# Reading an antibody interface on a Rhodococcus DUF7572 protein

The target is a DUF7572 domain-containing protein from an unclassified Rhodococcus, possibly just one domain of it. The site combines loops, strands and a helix. Our binder is an antibody Fv, numbered sequentially along each chain. Every structure and binding effect here is predicted by computer, and none is measured.

Target sequence: MPTATLIEESMSWWQPGTNLYRLSKPLDGHEWIAISVPQNAYDSDATVHPSTAYGASVADHDGNGLVPLRRYPDLTHAETLLAIGYEVTDGTYS

Starting design: VH: EVKLLESGPGLVQPSQTLSLTCTVSGFSDPLSSASWVRQPPGKGLEWIAAIYRYGKTEYNSALKSRLSINRDTSKSQVFLKMNSLQTEDTAIYFCTRKNIKTSYIYWGPGTMVTVSS VL: DIQMTQSPPSLSASLGDKVTITCQASQDIVMLLAWYQQKPGKAPRQLIRYASPLSLGTPSRFSGSGSGRDFSFSISNVASEDIASYYCLQSDNGYTFGAGTKLEIK

Folding the sequences together gives this model.
Amino acid sequence: MPTATLIEESMSWWQPGTNLYRLSKPLDGHEWIAISVPQNAYDSDATVHPSTAYGASVADHDGNGLVPLRRYPDLTHAETLLAIGYEVTDGTYS
Amino acid sequence: EVKLLESGPGLVQPSQTLSLTCTVSGFSDPLSSASWVRQPPGKGLEWIAAIYRYGKTEYNSALKSRLSINRDTSKSQVFLKMNSLQTEDTAIYFCTRKNIKTSYIYWGPGTMVTVSS
Amino acid sequence: DIQMTQSPPSLSASLGDKVTITCQASQDIVMLLAWYQQKPGKAPRQLIRYASPLSLGTPSRFSGSGSGRDFSFSISNVASEDIASYYCLQSDNGYTFGAGTKLEIK
């Protein structure tokens, strides 16, 4: 099963609750993704966006950097990774 | 210990509105997502409605015009209303709640609703 | 709407058998499939979420696999307490249960 490794937690230049992951197998051609889970917003969807290795947003292959690759109404970061077919990795770097 | 309990009218007549309440105890997350699932006697499970952490709702498309799901987070209660009841709406109605930390789904024991003239 | 075709509708097994139940979705749901157990007269209990991870308290003799449209659920070493109906549930677009599989022990 493909893996996702947590690279950066709570990226300050994204909305709160946004983590950066590196994928062992690209999702829609993207090796890095940002997953946002709203912490206390009135829109509750988890979203998956393409990213660079250092957390900058990128456009998808249609040129739409603001449109998520995936959107799920009631998932955590870990659940979103499972839903898109990736094994959850704790992301600890020693 | 987490416990869910559905309460409702038991017996109702056709064309009336069903009102169900789900109350949770032993669970400290008043915003946990909730859903309603029904099961007609001797038949399978049918999902009806959900309300998510921040108030977004989702309904079974075949029933949507007759349904409303709401909650009162101060009382840890979730409500279901279903208008224009028919005998086919006779079922056990279950509520569910999600533990966001474990992803575990808690179920109540269900409440029987009989729609009969 | 997503339709779920669950097979078989009923199953009879001996103690210690391995049994397999399948669900097929009408469209690709990636991994958004759960498996539920409902013992007679009781509320359903989630056994498996996201196709394969076991939910809290699920014995390891239960397993799930599959992705996309085709999913399998297996019980190894079937025991008398496994007498129940089993349902798959998709959660990719709305929620749809399979029709269920009734497991009996002969």
């Amino acid at each position: 099963m493909p893996t996702a490794t947590l690279i950066e937690e709570s990226m300050s230049w994204w909305q709160p609750g946004t983590n950066l992951y590196r994928l062992s197998k690209p999702l829609d051609g993207h090796e890095w993704i940002a997953i946002s889970v709203p912490q206390n917003a009135y829109d509750s969807d988890a979203t998956v966006h393409p990213s660079t290795a250092y957390g900058a947003s990128v456009a998808d292959h249609d040129g739409n950097g603001l449109v998520p690759l995936r959107r799920y109404p009631d998932l955590t970061h870990a659940e979103t990774l499972l839903a898109i077919g990736y094994e959850v990795t704790d992301g600890t770097y020693s | 210990e987490v416990k869910l309990l559905e309460s409702g009218p038991g017996l109702v007549q056709p064309s009336q509105t069903l009102s169900l309440t789900c109350t949770v105890s032993g669970f400290s997350d008043p915003l946990s997502s909730a859903s309603w699932v029904r099961q007609p006697p001797g038949k399978g499970l049918e999902w009806i409605a959900a309300i998510y952490r921040y108030g977004k709702t989702e309904y079974n498309s075949a029933l949507k015009s007759r349904l409303s799901i709401n909650r009162d987070t101060s009382k840890s209660q979730v409500f279901l209303k279903m208008n224009s009841l028919q005998t086919e709406d006779t079922a056990i109605y279950f509520c569910t709640r999600k533990n966001i930390k474990t992803s575990y789904i808690y179920w109540g024991p269900g409440t029987m609703v009989t729609v009969s003239s | 709407d997503i339709q779920m075709t669950q097979s078989p509708p009923s199953l009879s097994a001996s103690l210690g058998d391995k049994v397999t139940i399948t669900c097929q979705a009408s469209q690709d749901i990636v991994m958004l499939l759960a498996w539920y157990q409902q013992k007679p007269g009781k509320a359903p209990r989630q056994l498996i979420r996201y196709a394969s991870p076991l939910s809290l308290g699920t014995p390891s003799r239960f397993s799930g696999s599959g992705s996309g449209r085709d999913f399998s659920f297996s019980i190894s070493n079937v025991a008398s307490e496994d007498i129940a109906s089993y349902y798959c549930l998709q959660s990719d677009n709305g929620y749809t249960f399979g029709a269920g599989t009734k497991l009996e022990i002969k």

Initially, the heavy chain meets the target's acidic Asp45, Asp74 and Glu79 and the loop around Asn40. The light chain covers the helix around Ala83. Each new design is built from, and compared with, the best so far: the working design.

## 1. Heavy-chain I100R

Q: Heavy-chain Ile100, in CDR-H3, rests against the target's Thr76. Up, down or flat: how does I100R affect predicted binding?

A: Up. Arginine keeps that contact, while heavy-chain Arg53 replaces Lys98 in a salt bridge to the target's Asp74. Positive charge plausibly suits this acidic neighbourhood. This becomes the working design.

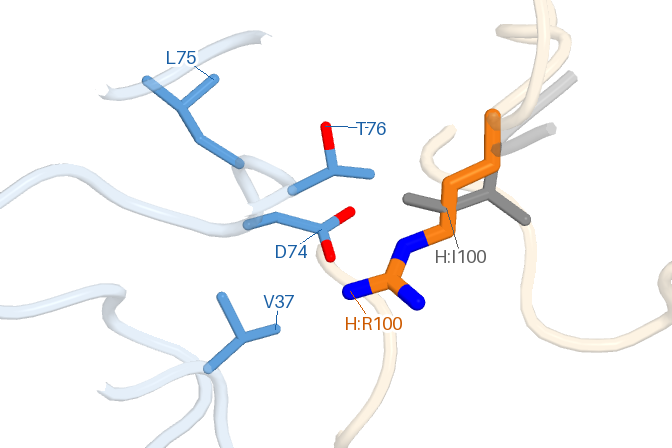
Heavy-chain I100R near target Asp74 and Thr76, with the old side chain gray, the new one orange and target residues blue. Throughout, dashed lines are the polar contacts of just the one model drawn; only those that persist from model to model count as bonds in the text.

## 2. Heavy-chain N99V and light-chain M31Q

Q: Heavy-chain Asn99 has no lasting target contact, and light-chain Met31 lies against the target's Ala83. What verdict would you give N99V with M31Q?

A: Unfavourable; predicted binding goes down. Val99 makes no steady contact either. Gln31 hydrogen-bonds to the target's Leu82 backbone and meets Gly85, but heavy-chain Arg53 loses its bridge. Either mutation could be responsible.

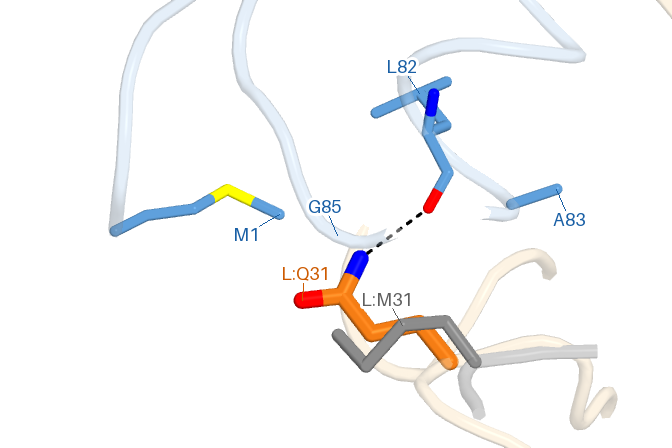
Light-chain M31Q near target Leu82, Ala83 and Gly85.

## 3. Light-chain M31V and D92L

Q: Light-chain Met31 contacts the target's Ala83, and light-chain Asp92 just grazes its Tyr72. Is M31V with D92L likely to strengthen binding?

A: No, it is predicted to weaken it greatly. The complex cannot be modelled reliably, so we have no new contacts to read and cannot separate the two effects.

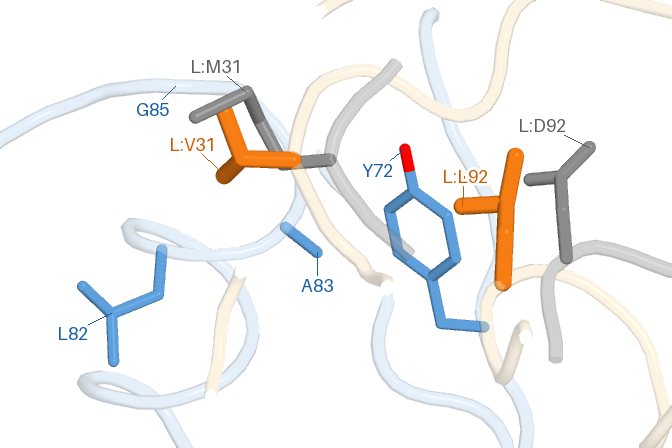
Light-chain M31V and D92L, laid onto the earlier pose, near target Tyr72 and Ala83.

## 4. Light-chain M31F

Q: Now only light-chain Met31, the neighbour of target Ala83, changes. Does M31F outperform the working design?

A: No, it underperforms in the prediction. The ring reaches the target's Ala83, Ile84 and Gly85, while the Asp74 bridge passes from heavy-chain Arg53 back to Lys98. The broader contact does not pay off here, for reasons that remain unclear.

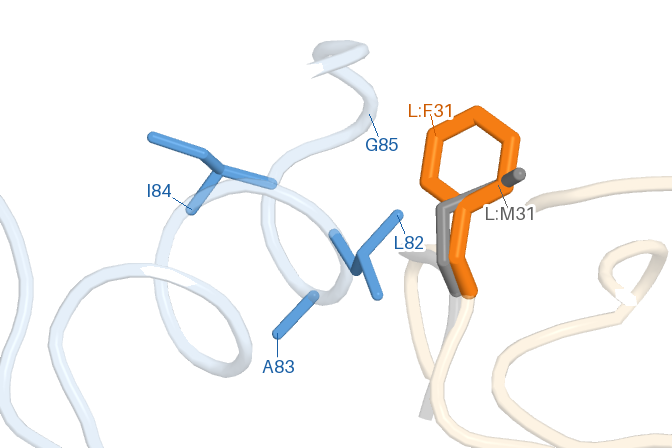
Light-chain M31F near target Ala83, Ile84 and Gly85.

## 5. Heavy-chain S33G

Q: Heavy-chain Ser33 hydrogen-bonds to the target's Asp74. True or false: S33G changes predicted binding very little.

A: True. Glycine only brushes Asp74, and heavy-chain Arg53 loses its bridge, while light-chain Met31 gains a backbone hydrogen bond with target Ala83. The serine hydroxyl appears dispensable, though we keep the working design.

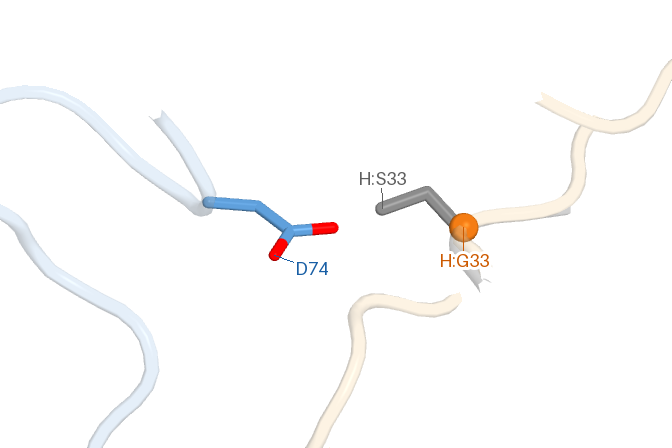
Heavy-chain S33G near target Asp74.

## 6. Heavy-chain Y54N and light-chain D92Q

Q: Heavy-chain Tyr54 lies against the target's Pro38, Asn40 and Ser44 and hydrogen-bonds to its Gln39 backbone. Light-chain Asp92 skims target Tyr72. Weaker or stronger: the binder with Y54N and D92Q?

A: Much weaker, by prediction, with no dependable pose. Losing a ring that spans the loop is a plausible cause, but D92Q may contribute.

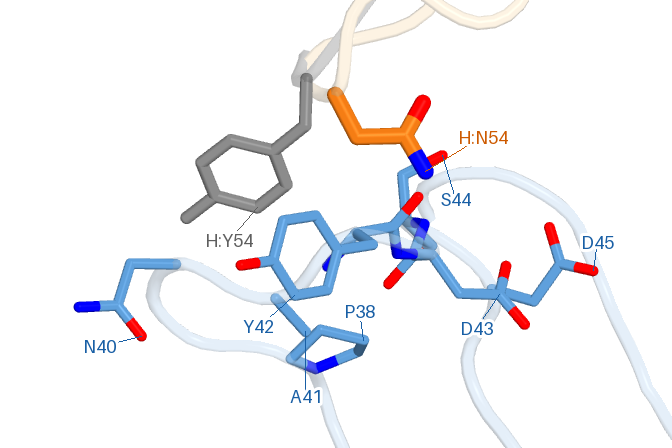
Heavy-chain Y54N, laid onto the earlier pose, near target Pro38, Asn40 and Ser44.

## 7. Heavy-chain K101E

Q: Heavy-chain Lys101 makes no sustained contact with the target. Does K101E send predicted binding up, down or leave it flat?

A: Flat. Glutamate also stays clear, and light-chain Met31 picks up the backbone bond to target Ala83. Charge probably matters little this far from the surface. The working design stands.

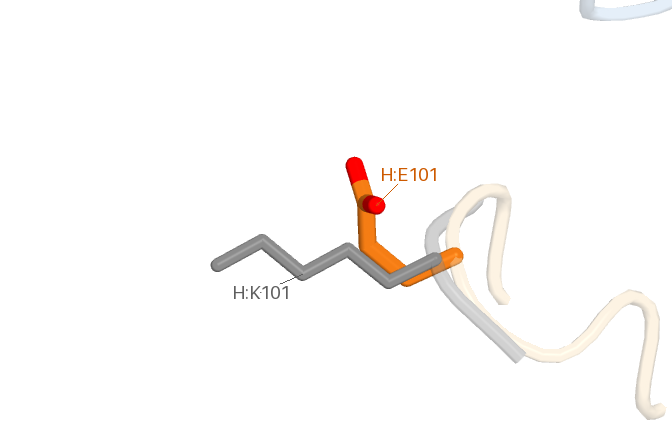
Heavy-chain K101E, with no target residue close enough to draw.

## 8. Light-chain L32F

Q: Light-chain Leu32 nestles against the target's Tyr72 and Ala83. What is your verdict on L32F?

A: Very unfavourable; predicted binding drops sharply, and no trustworthy pose emerges. A rigid ring may be too bulky for the space that leucine fills, though we have no contacts to confirm it.

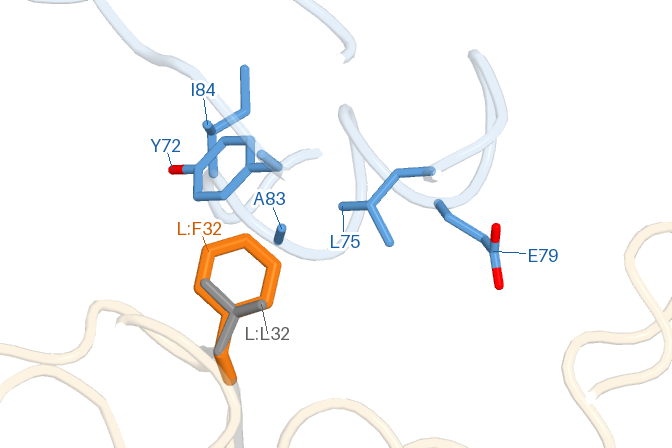
Light-chain L32F, laid onto the earlier pose, near target Tyr72, Leu75 and Ala83.

## 9. Heavy-chain R53S

Q: Heavy-chain Arg53 forms a salt bridge with the target's Asp74. Is R53S likely to strengthen binding?

A: No, the prediction is that it weakens it. Serine hydrogen-bonds to Asp74, but a neutral hydroxyl is presumably a poorer partner for a carboxylate than a positive side chain.

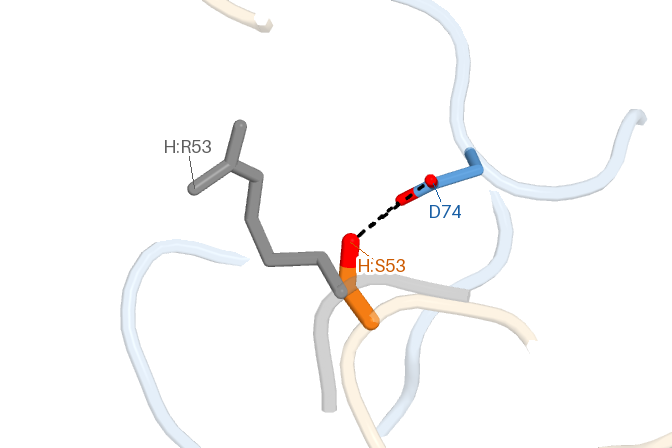
Heavy-chain R53S near target Asp74.

## 10. Heavy-chain K56S and K98R

Q: Heavy-chain Lys56 and Lys98 form salt bridges with the target's Asp45 and Glu79, respectively. Does K56S with K98R outperform the working design?

A: No, it is predicted to underperform. Arg98 bridges both Asp74 and Glu79 and bonds to the Asp74 backbone, while heavy-chain Tyr54 adds a backbone hydrogen bond to target Ser44. Ser56, however, gives up Asp45 and hardly reaches Ser44. That loss may outweigh the gains, but neither mutation is tested alone.

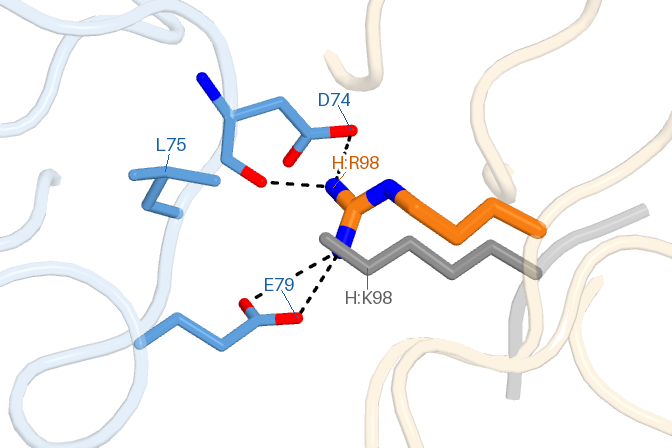
Heavy-chain K98R near target Asp74, Leu75 and Glu79.

## 11. Heavy-chain R100T

Q: Heavy-chain Arg100 leans on the target's Thr76. True or false: R100T makes little difference to predicted binding.

A: False; it deteriorates. Threonine only skims Thr76 and Glu79. Heavy-chain Lys98 takes over the Asp74 bridge from Arg53, heavy-chain Tyr54 leaves target Ser44, and light-chain Met31 gains contacts at Ala83 and Gly85. Like isoleucine, threonine lacks the reach and charge that seem useful here.

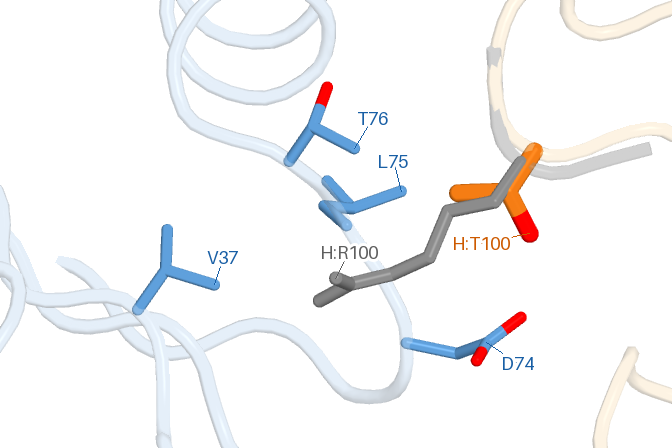
Heavy-chain R100T near target Asp74 and Thr76.

## 12. Light-chain V30E

Q: Light-chain Val30, in CDR-L1, sits against the target's Ile84. Weaker or stronger: the binder with V30E?

A: Stronger, as modelled. Glutamate forms a salt bridge with the target's Arg70 and a hydrogen bond with Tyr72, polar partners that valine cannot satisfy, which probably explains the gain. Light-chain Met31 adds the Ala83 backbone bond and touches Gly85, and heavy-chain Lys98 replaces Arg53 at Asp74. This becomes the working design.

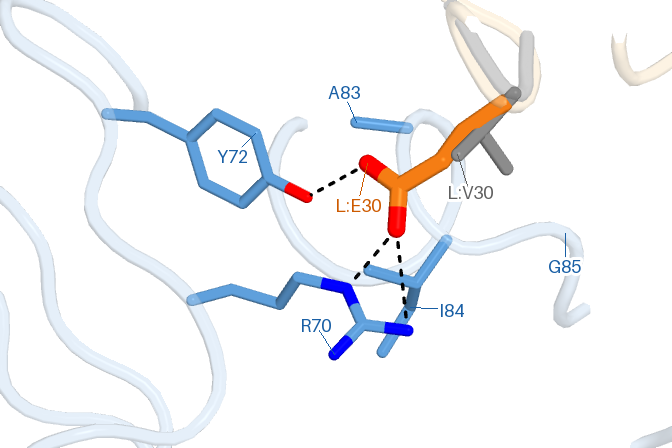
Light-chain V30E near target Arg70, Tyr72 and Ile84.

## 13. Light-chain M31H

Q: Light-chain Met31 now covers the target's Ala83 and Gly85, with a backbone bond to Ala83. Up, down or flat: what does M31H do to predicted binding?

A: Flat. Histidine preserves these contacts and adds another hydrogen bond to the Ala83 backbone, while light-chain Pro53 meets target Leu82. The new bond may merely replace one with water. Methionine stays.

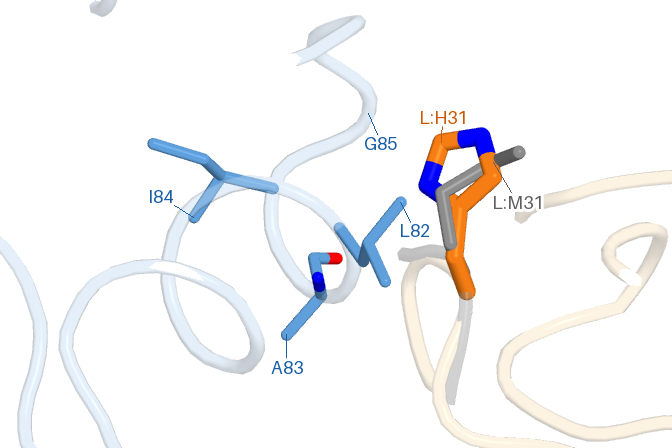
Light-chain M31H near target Leu82, Ala83 and Gly85.

## 14. Heavy-chain Y54L

Q: Heavy-chain Tyr54 now lies along the target's Pro38, Asn40 and Ala41. How would you judge Y54L?

A: Unfavourable; predicted binding falls. Leucine contacts Ala41, Tyr42 and Ser44, leaving Pro38 and Asn40. A broad ring with a hydroxyl probably fits this partly polar loop better.

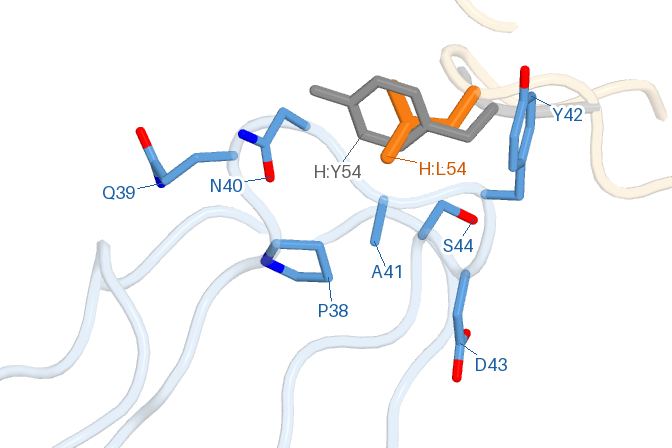
Heavy-chain Y54L near target Pro38, Asn40, Ala41, Tyr42 and Ser44.

## 15. Heavy-chain R100K and light-chain M31K

Q: Heavy-chain Arg100 touches the target's Thr76 and by now also bridges Asp74. Light-chain Met31 contacts target Ala83 and Gly85. Is R100K with M31K likely to strengthen binding?

A: No, predicted binding is far weaker. Lys100 keeps Thr76 but loses the bridge. Lys31 retains methionine's contacts and reaches the target's Met1, placing a charge against largely nonpolar residues. Either change, or both, could be costly.

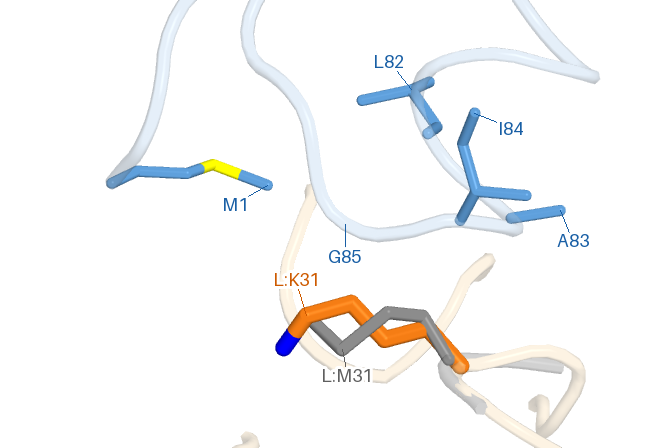
Light-chain M31K near target Met1, Ala83 and Gly85.

## 16. Light-chain M31F and D92Y

Q: Light-chain Met31 rests on the target's Ala83 and Gly85, and light-chain Asp92 scarcely meets its Tyr72. Does M31F with D92Y outperform the working design?

A: Yes, it is predicted to outperform, and both mutations are kept. Phe31 retains the Ala83 backbone bond and extends its coverage to Ile84. Tyr92 has no persistent contact, and light-chain Tyr50 loses a hydrogen bond to target Glu79. M31F alone fared worse before Glu30 arrived, so the gain may depend on Glu30, Tyr92 or the combination. The contacts do not settle it.

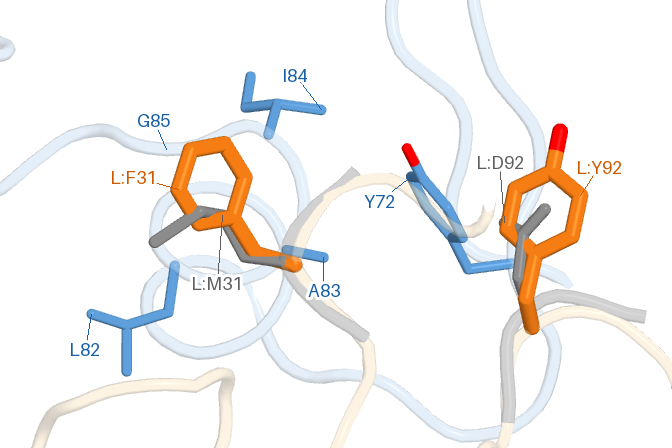
Light-chain M31F and D92Y near target Tyr72, Ala83, Ile84 and Gly85.

## What this target wants

Design 16 is the best overall, carrying heavy-chain I100R and light-chain V30E, M31F and D92Y. It is predicted to bind far better than the starting design, with a confidently modelled interface.

Final design: VH: EVKLLESGPGLVQPSQTLSLTCTVSGFSDPLSSASWVRQPPGKGLEWIAAIYRYGKTEYNSALKSRLSINRDTSKSQVFLKMNSLQTEDTAIYFCTRKNRKTSYIYWGPGTMVTVSS VL: DIQMTQSPPSLSASLGDKVTITCQASQDIEFLLAWYQQKPGKAPRQLIRYASPLSLGTPSRFSGSGSGRDFSFSISNVASEDIASYYCLQSYNGYTFGAGTKLEIK

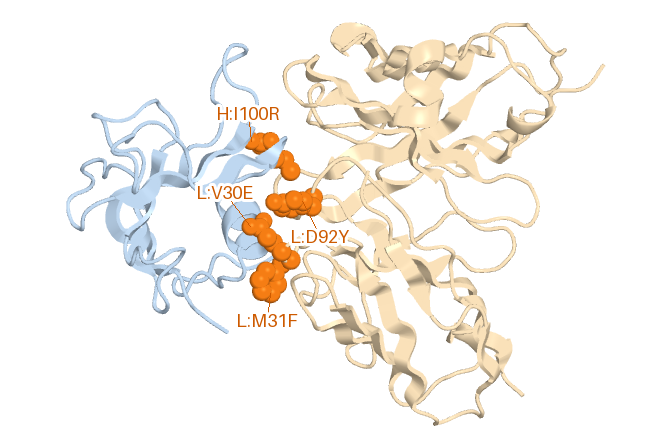
The final complex, with the target pale blue, the binder pale orange and side chains that differ from the start as orange spheres.

On the heavy chain, the predictions favour long, positive side chains facing the target's acids: Lys98 at Asp74 and Glu79, Arg100 at Asp74 and Thr76, and probably Lys56 at Asp45. Arg53 is preferred to serine, although its bridge comes and goes. Tyr54 suits the target's loop from Pro38 to Ala41. Tyr52 against Pro73 and Asp74, and Ser103 bonding to Glu79, also contribute contacts but are never varied.

On the light chain, they favour Glu30 facing the target's Arg70 and Tyr72, and Leu32 against Tyr72 and Ala83, with the unvaried Tyr50 lying along the helix. Phe31 covers the helix end, but is favoured only in the company of Glu30 and Tyr92.

The predictions argue against phenylalanine at light-chain 32, smaller neutral residues at heavy-chain 53 and 100, and giving up the ring at heavy-chain 54. They also caution against pursuing extra contacts for their own sake, since those do not reliably improve computed binding.